# Shaping a nanobody against a GntR regulatory protein

Our starting design was a nanobody of 125 residues, and its modelled complex gave no dependable answer about where it sat on its target, the regulatory protein GntR HTH from Desulfovibrionaceae.

The target sequence, possibly just one domain of the protein: MSKKEQALKQLGQIIMDLELKAGDRLPSERKLATKLGVSRNTLHGILHSLEARGLLKIRPGSGCYLRVRISGLQDNPLDITLSPEKVVADQLEAAYMLLPMVAEHAASHIGERQLDELKRCSVDISRSIFQKSPELVWNESLTYFRLMAMGTGNDFLVRTVEQICSCDMAAYDIFFTLEREEREAIFADHIKLLHALRARDEEWAKAITENFFLRMCSILEERENITMTDVVYRALRERAEQNGGEDA

The starting nanobody: QVQLQESGGGLVQPGGSLRLSCAASGFTFLIQAVGWFRQAPGKEREFVAASNSKDGSTNYADSVKGRFTISTDNAKNTVYLQMNSLNSGDTAVYYCAADWTYVKYPDYAEFYSYWGQGTQVTVSS

Modelled complex:
């Protein structure tokens, strides 16, 4: 277990032992660094990582505040020691399971203004893919799915999509390593989804979104040797069985 | 990913027949739609035929209905285009296309994510 991983486990235990609640202030950075046996630079990195994940809020000059309720259901209540590969696999599983239903629902509800904005996002995605601007590609893809989710009229679905598609450096690395043909296939999925939403075709919107995330999973497994989750592998196997050995 | 390679093109006389093949490799078990497009010199690429494997439906351009037949052999990962009663208007480069999602509008080339390099068919006396 790395020094950072040990410090995260101990920090979670300190929060549990102190019975801190959402809104409560953590002990000072100096006290925490001493208690955890890490440098202040290491602790600073840990705290900013937890703030980026929404677990804490750092208020300069005032302190660091807990934003969420901590549960004793896990070995480490602040378990953010997941490898980048695990984070991406979990992210794609969640996207595969949930975003297709958001797309299905959006097909019935999305307005023409939002459809026009999705069209502009699709053009921007295409431009960013050719220019190898990974920050722009991911941000524009997030905007695309956020606009789609806004089309449902449900703020919790929008927040769910934002959480699943949060900015993560591992996700950006995918776009740096994609072949041109892979990038073009991904863009084609956005174009197809736009057409399905304009046509109010719920089933097609759902199917396109499922395949988009399965394509991302297959690319990552093939190119980055990332192990996907059981849900993803079952979906891939079911499609293999549907396509296997029937025609004469 | 998916790679497609066409074969079976060539020179044929008017009224003749050809059978085009498209061999697929890679993640072919995910393919749910296949199609054929063609492009004559100086013209835009046009739809020829498509098949959605999920429901077995087929679609043809009006100019080829009754003369061309699309079929698939999933055991061999191969798509076929049987072309009968060929005329000079059928001279073109023929492209195989595929997608992981069934294609609701099979004549829209932008809905196919994977493409072959094409095979030349020439109909001349």
């Amino acid at each position: 277990m790395s020094k950072k991983e040990q410090a995260l486990k101990q920090l979670g235990q300190i929060i549990m032992d102190l019975e801190l609640k959402a809104g409560d202030r953590l002990p000072s950075e100096r006290k925490l660094a001493t208690k955890l046996g890490v440098s202040r630079n290491t602790l600073h990195g840990i705290l900013h990582s937890l703030e980026a994940r929404g677990l804490l809020k750092i208020r300069p000059g005032s302190g660091c505040y807990l934003r969420v309720r901590i549960s004793g259901l896990q070995d480490n209540p602040l378990d953010i020691t997941l490898s980048p590969e695990k984070v991406v696999a979990d992210q794609l599983e969640a996207a595969y399971m949930l975003l297709p239903m958001v797309a299905e629902h959006a097909a019935s509800h999305i307005g023409e203004r939002q459809l026009d904005e999705l069209k502009r996002c699709s053009v921007d995605i295409s431009r960013s893919i050719f220019q190898k601007s990974p920050e722009l590609v991911w941000n524009e893809s997030l905007t695309y799915f956020r606009l789609m989710a806004m089309g449902t009229g449900n703020d919790f679905l929008v927040r769910t999509v934002e959480q699943i598609c949060s900015c993560d450096m591992a996700a950006y690395d995918i776009f740096f390593t994609l072949e041109r043909e892979e990038r073009e296939a991904i863009f084609a999925d956005h174009i197809k989804l736009l057409h399905a939403l304009r046509a109010r075709d719920e089933e097609w919107a759902k199917a396109i979104t499922e395949n988009f995330f399965l394509r991302m999973c297959s690319i990552l497994e093939e190119r980055e040797n990332i192990t996907m989750t059981d849900v993803v592998y079952r979906a891939l196997r079911e499609r293999a069985e549907q396509n296997g050995g029937e025609d004469a | 990913q998916v790679q497609l390679q066409e074969s079976g093109g060539g020179l044929v006389q008017p009224g003749g027949s050809l059978r085009l093949s498209c061999a697929a490799s890679g993640f072919t078990f995910l393919i749910q739609a296949v199609g054929w497009f063609r492009q004559a010199p100086g013209k835009e690429r046009e739809f020829v035929a498509a098949s959605n494997s999920k429901d077995g439906s087929t679609n043809y351009a009006d100019s080829v209905k009754g003369r061309f037949t699309i079929s698939t052999d999933n055991a061999k990962n191969t798509v076929y285009l049987q072309m009968n009663s060929l005329n000079s208007g059928d001279t073109a480069v023929y492209y195989c296309a595929a997608d992981w999602t069934y294609v609701k509008y099979p004549d829209y080339a932008e809905f196919y994510s994977y493409w072959g390099q094409g095979t030349q068919v020439t109909v001349s006396s």

Nothing was measured at the bench: the structures were predictions, and every outcome was judged from the computed interface. Each round mutated the best design so far, the incumbent, and was compared with it. Residues were numbered sequentially along each chain, without an antibody numbering scheme.

## 1. Y102E and Y108I

We began in the nanobody's CDR3 with Y102E and Y108I, and predicted binding was reduced. Two aromatic rings gave way to an acid and a branched hydrocarbon. Neither design had a trustworthy placement, so contacts could not explain the loss. The starting design stayed.

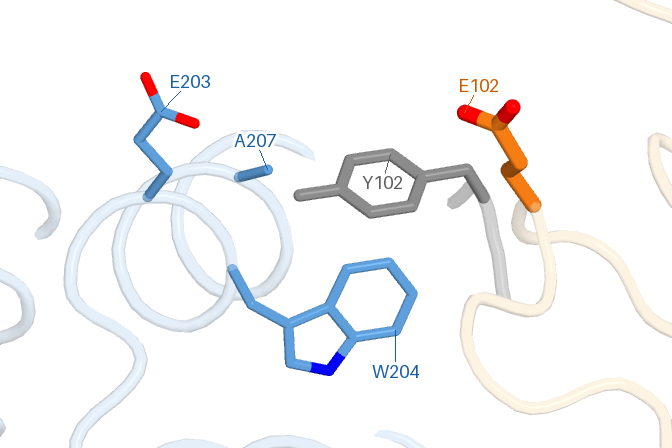
Y102E beside target Glu203, Trp204 and Ala207, with the old side chain gray, the new one orange and target residues blue. These views use one predicted model apiece and draw its polar contacts as dashes; some don't hold up in repeat predictions, and the text doesn't count them.

## 2. Q32K and K104P

Next came Q32K in CDR1 and K104P in CDR3, and the modelled interaction got weaker. The pair moved a positive charge between loops and constrained the CDR3 backbone with proline. With the pose still uncertain, we could not assign a cause, and neither mutation was kept.

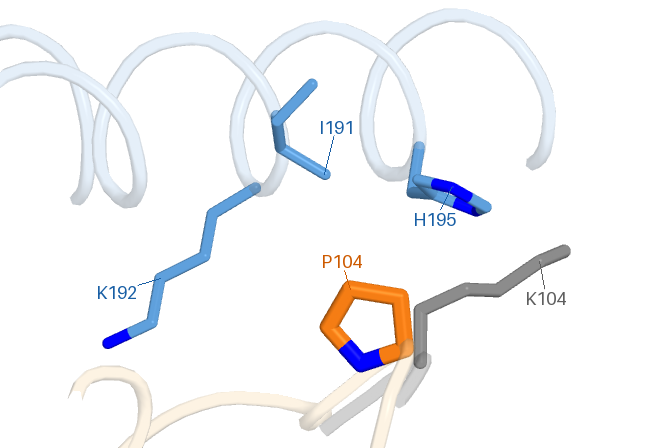
K104P near target Ile191, Lys192 and His195, with the old binder laid onto the new pose.

## 3. I31H and S113F

Together, I31H in CDR1 and S113F in CDR3 were expected to hurt. One made a greasy side chain polar, and the other put a large ring where a small hydroxyl had been. No reliable interface emerged, and the incumbent held.

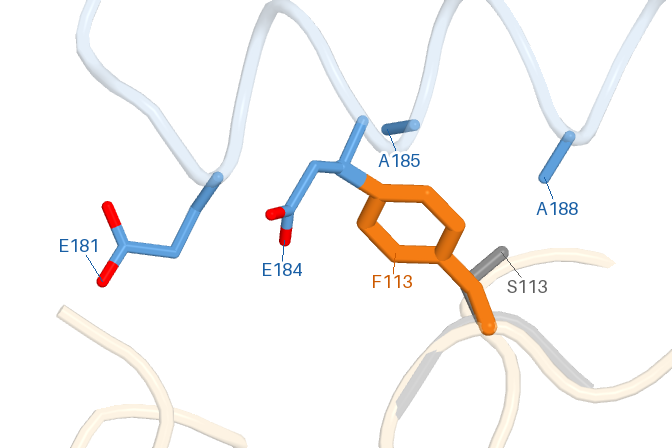
S113F near target Glu181, Glu184, Ala185 and Ala188, with the old binder laid onto the new pose.

## 4. Y108D and F111W

With Y108D and F111W, both in CDR3, predicted binding fell. The loop acquired a negative charge and a larger aromatic ring, but the nanobody still had no clear place on the target. Both were dropped.

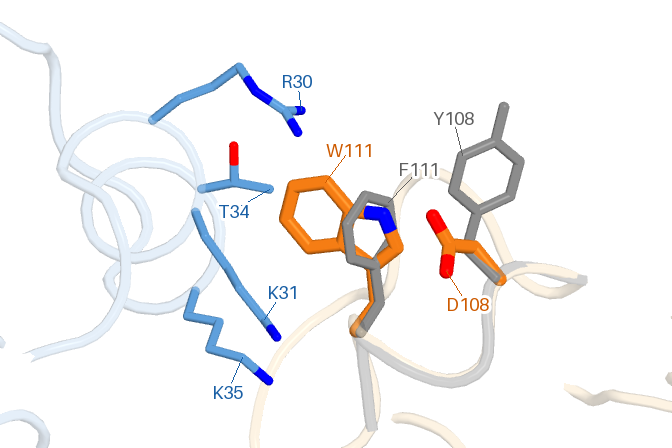
F111W and Y108D with target Arg30, Lys31, Thr34 and Lys35, the old binder laid onto the new pose.

## 5. F27H and F111V

Combining F27H in CDR1 with F111V in CDR3 weakened the modelled interaction. Each removed a phenylalanine, and with it some nonpolar surface. Whether that mattered was impossible to tell without a settled pose, and both phenylalanines remained.

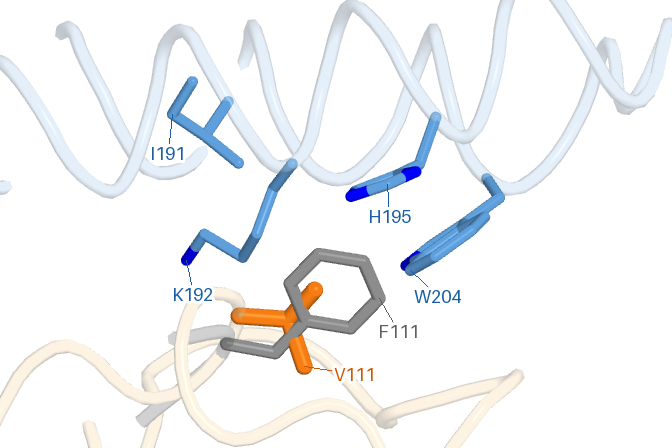
F111V beside target Ile191, Lys192, His195 and Trp204.

## 6. S53T, W100Y and Y108E

This round joined S53T in CDR2 to W100Y and Y108E in CDR3, and predicted binding was reduced. The mutations added a methyl group, shrank an aromatic side chain and introduced an acid. There were no dependable contacts to interpret, so we moved on with the starting sequence.

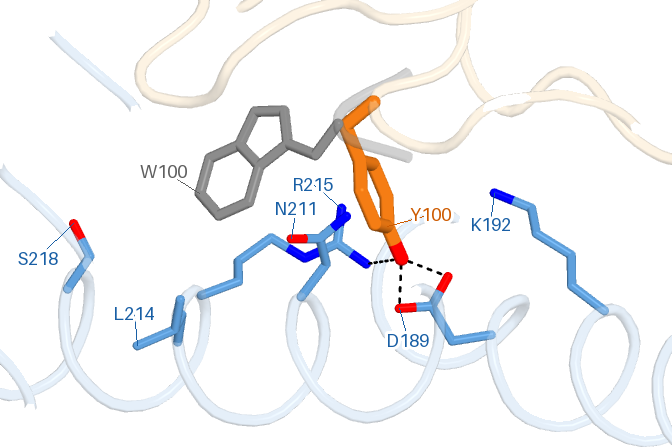
W100Y among target Asp189, Lys192, Asn211, Leu214, Arg215 and Ser218.

## 7. F29S and P106S

Two serines, F29S in CDR1 and P106S in CDR3, were expected to hurt. The first removed an aromatic ring and the second loosened the backbone. The placement remained doubtful, leaving the result unexplained, and the pair was discarded.

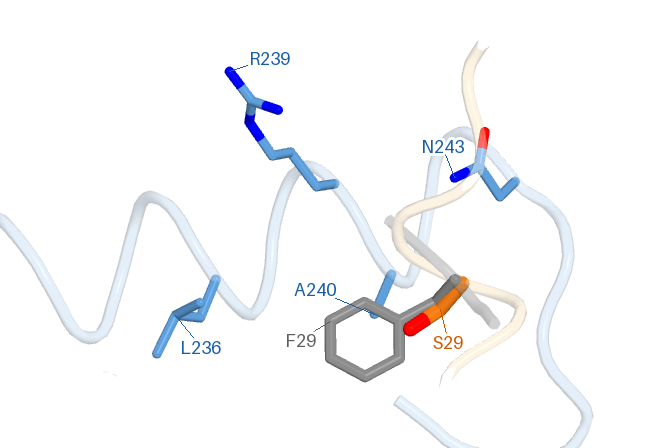
F29S near target Leu236, Arg239, Ala240 and Asn243.

## 8. F29Y, W100G and Y102E

Then came F29Y in CDR1 with W100G and Y102E in CDR3, and the modelled interaction got much stronger. For the first time, we had a pose worth reading. The nanobody's Tyr29 rested against target Leu236 and Ala240, hydrogen-bonded to Ser218, and reached Asn243 through a backbone hydrogen bond. Tyrosine plausibly suited this spot because it offered both a ring for nonpolar neighbors and a hydroxyl for a polar one.

Gly100 only grazed target Asn211 and Arg239, and Glu102 brushed Trp204. Removing the bulky tryptophan may have let CDR3 settle, but no mutation could claim the credit alone; Y102E had also been in the losing pair of round 1. All three entered the new incumbent.

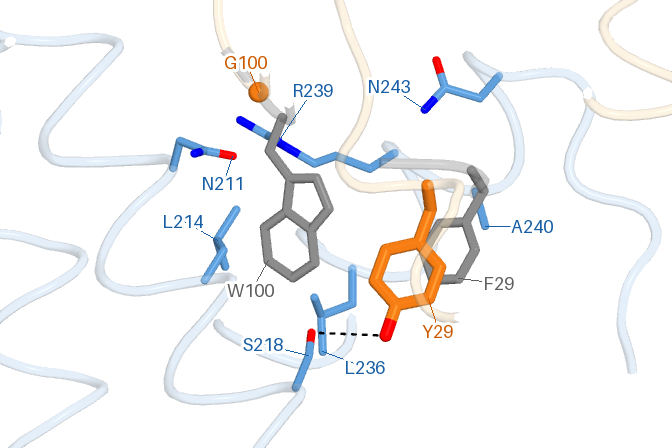
F29Y and W100G with target Asn211, Leu214, Ser218, Leu236, Arg239, Ala240 and Asn243.

## 9. T101V

A single CDR3 mutation, T101V, improved predicted binding. Thr101 had hydrogen-bonded to target Lys192 while lying against Ala207, Ile208 and Asn211. Valine kept those three neighbors and gave up the hydrogen bond, and the nanobody's Leu30 also lost touch with target Leu214.

Why would fewer contacts be favored? Valine has nearly threonine's shape, with a methyl in place of the hydroxyl, so this largely nonpolar patch probably preferred a hydrocarbon of that size. Val101 was carried forward.

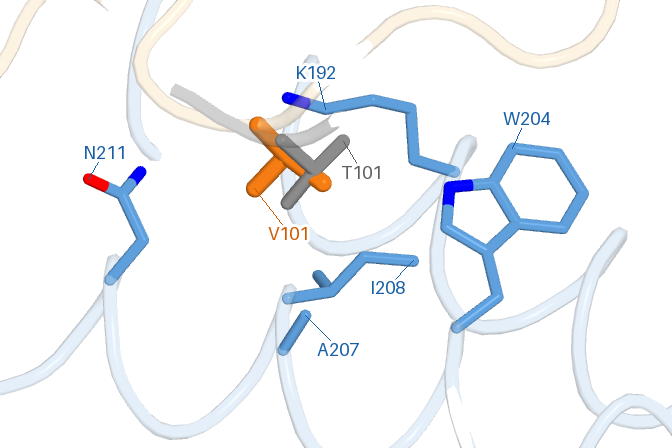
T101V among target Lys192, Trp204, Ala207, Ile208 and Asn211.

## 10. I31N and S113E

When I31N in CDR1 was paired with S113E in CDR3, predicted binding dropped sharply. Ile31 had made a backbone hydrogen bond to target Asn243, while Ser113 had touched Ala185 and hydrogen-bonded to Asp189. The variant could no longer be placed with confidence.

A glutamate so near the target's Asp189 might have been repelled, though losing the isoleucine could also have unsettled CDR1. We could not separate the two, and the incumbent stood.

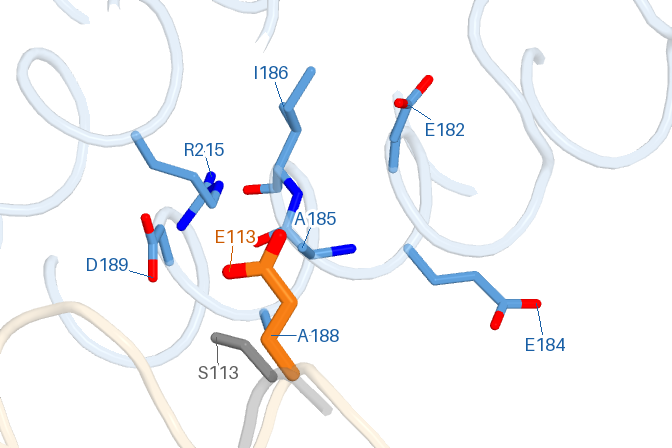
S113E near target Glu182, Glu184, Ala185, Asp189 and Arg215, with the variant laid onto the earlier design's pose.

## 11. V103I and S113G

The CDR3 pair V103I and S113G was expected to help. Position 103 had no consistent target contact with either side chain. Gly113 surrendered the serine's hydrogen bond to target Asp189 and only skimmed Ala185 and Ala188. Elsewhere, the nanobody's Gln1 gained contact with target Glu181, and its Phe111 with Ile191.

Perhaps removing a side chain let the loop nestle closer to the helix. That would fit the losses in rounds with phenylalanine or glutamate at 113, although this position was never changed alone. Both mutations were kept.

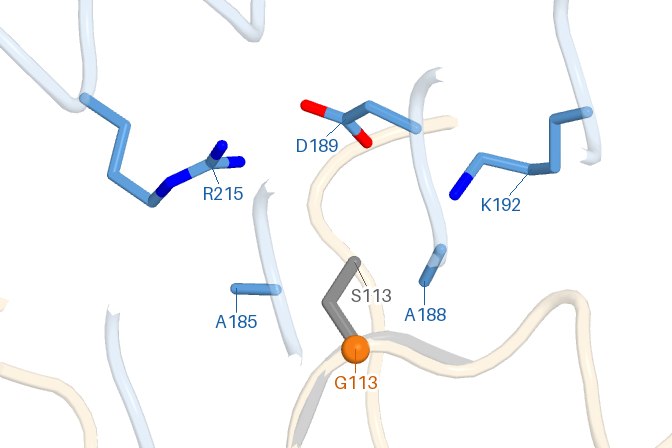
S113G beside target Ala185, Ala188, Asp189, Lys192 and Arg215.

## 12. Y29L and Q32S

Back in CDR1, Y29L and Q32S made the modelled interaction weaker. Leu29 retained target Ala240 but lost the tyrosine's contact with Leu236 and its hydrogen bonds to Ser218 and Asn243. Gln32 had lightly touched Arg239, Gln242 and Asn243; serine brushed only Arg239.

The neighbors shifted too. The nanobody's Phe27 left target Ile219, and Ile31 lost its backbone bond to Asn243. Gln1 moved from target Glu181 to Ser218 and Ile219, and Leu30 regained Leu214, evidently without making up the difference. The pattern suggested that tyrosine helped anchor CDR1, though Q32S may have contributed. Tyr29 and Gln32 stayed.

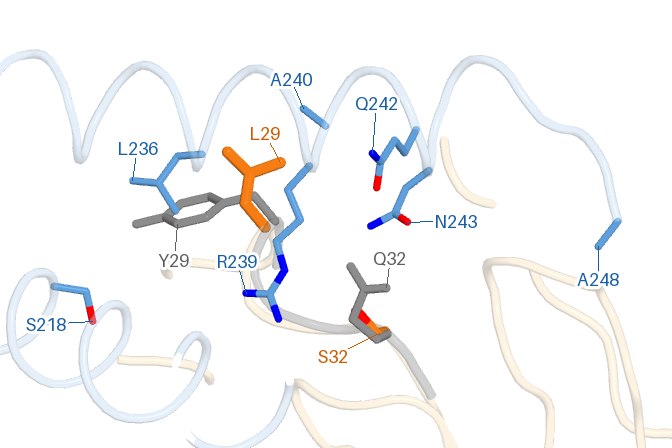
Y29L and Q32S with target Ser218, Leu236, Arg239, Ala240, Gln242 and Asn243.

## 13. A33S and Y112W

Predicted binding rose with A33S in CDR1 and Y112W in CDR3. Position 33 made no lasting target contact before or after, and tryptophan at 112 just grazed target Ala188, as tyrosine had. The one gain was between the nanobody's Ile103 and target Lys192. Direct contacts at the mutated sites did not explain the result, which may have come from a change in loop shape. This became the incumbent.

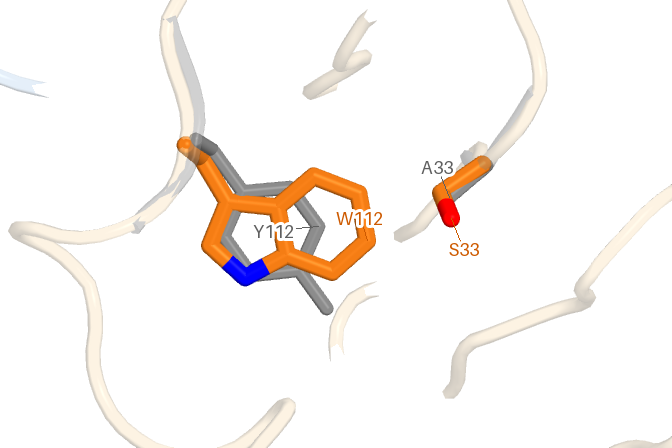
Y112W and A33S, with no target residue close enough to be drawn.

## 14. S53L

In CDR2, S53L left predicted binding essentially unchanged. Ser53 had been in marginal contact with target Asn243, and leucine found no regular partner. The position probably lay too near the edge of the interface for added nonpolar surface to count, and serine remained.

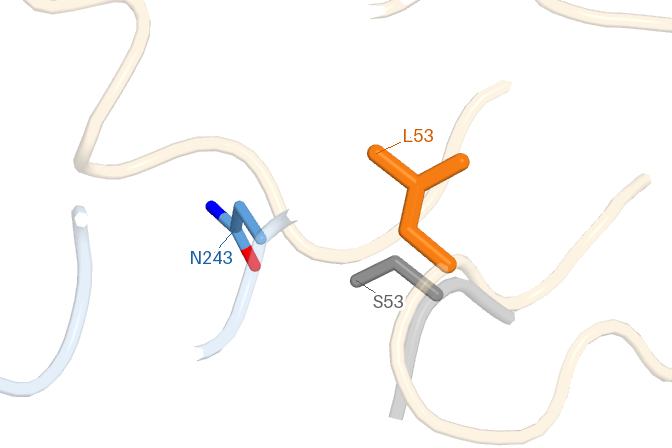
S53L near target Asn243.

## 15. V101I

The CDR3 mutation V101I was expected to hurt. By now Val101 lay against target Lys192, Ala207, Ile208 and Asn211. Isoleucine traded Ala207 for Trp204, and the nanobody's Ile103 lost its contact with Lys192. One extra carbon apparently nudged the loop out of place. Taken with round 9, this suggested a site sensitive to size as well as polarity, and valine stayed.

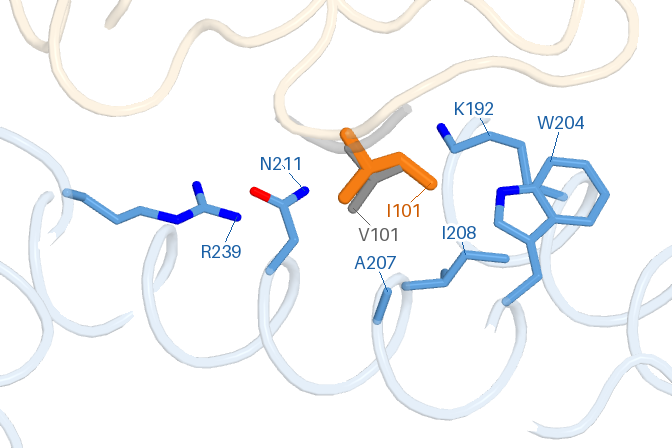
V101I among target Lys192, Trp204, Ala207, Ile208, Asn211 and Arg239.

## The final design

The best design came from round 13 and carried F29Y, A33S, W100G, T101V, Y102E, V103I, Y112W and S113G. Its predicted binding was far stronger than at the start, with a confidently modelled interface on a mostly helical surface.

Its sequence: QVQLQESGGGLVQPGGSLRLSCAASGFTYLIQSVGWFRQAPGKEREFVAASNSKDGSTNYADSVKGRFTISTDNAKNTVYLQMNSLNSGDTAVYYCAADGVEIKYPDYAEFWGYWGQGTQVTVSS

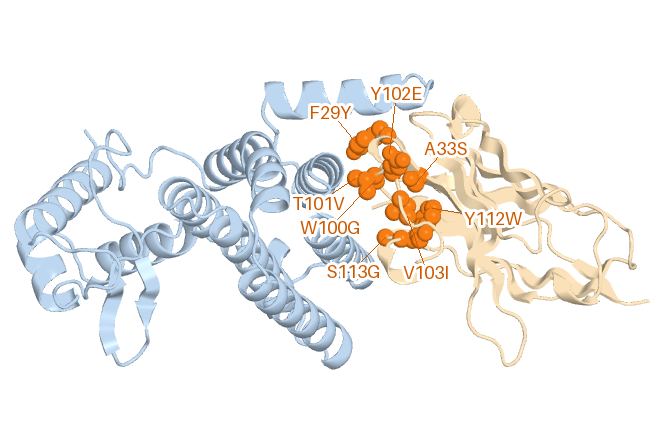
The whole final complex, with the target pale blue, the binder pale orange and side chains that differ from the start as orange spheres.

So what did this target want? In CDR1, the predictions favored a ring with a hydroxyl at 29, spanning target Ser218, Leu236 and Ala240. Beside it, the nanobody's Phe27 covered target Ser218, Ile219 and Glu222, Leu30 met Arg215, and Gln32 met Arg239. Target Asn243 gathered hydrogen bonds from the backbones of Tyr29 and Ile31 and from framework Asn74.

In CDR3, the clearest predicted preference was for a small, branched, nonpolar side chain at 101, against target Ala207 and Ile208. The aromatic Tyr105 and Phe111 lay against target His195 and Trp204, with Phe111 also reaching Ile191 and Lys192. The nanobody's Asp99 and Lys104 formed salt bridges with target Lys192 and Asp201 respectively, although Asp99 also sat near the like-charged Asp189. Glycines at 100 and 113 were favored too, but only in combination with other mutations.

The predictions argued against a hydroxyl or extra bulk at 101 and, less certainly, against removing the ring at 29 or putting a large or acidic residue at 113. Twice they favored a design that had given up a hydrogen bond, which suggested that a close fit to these helices counted for more than keeping every polar contact.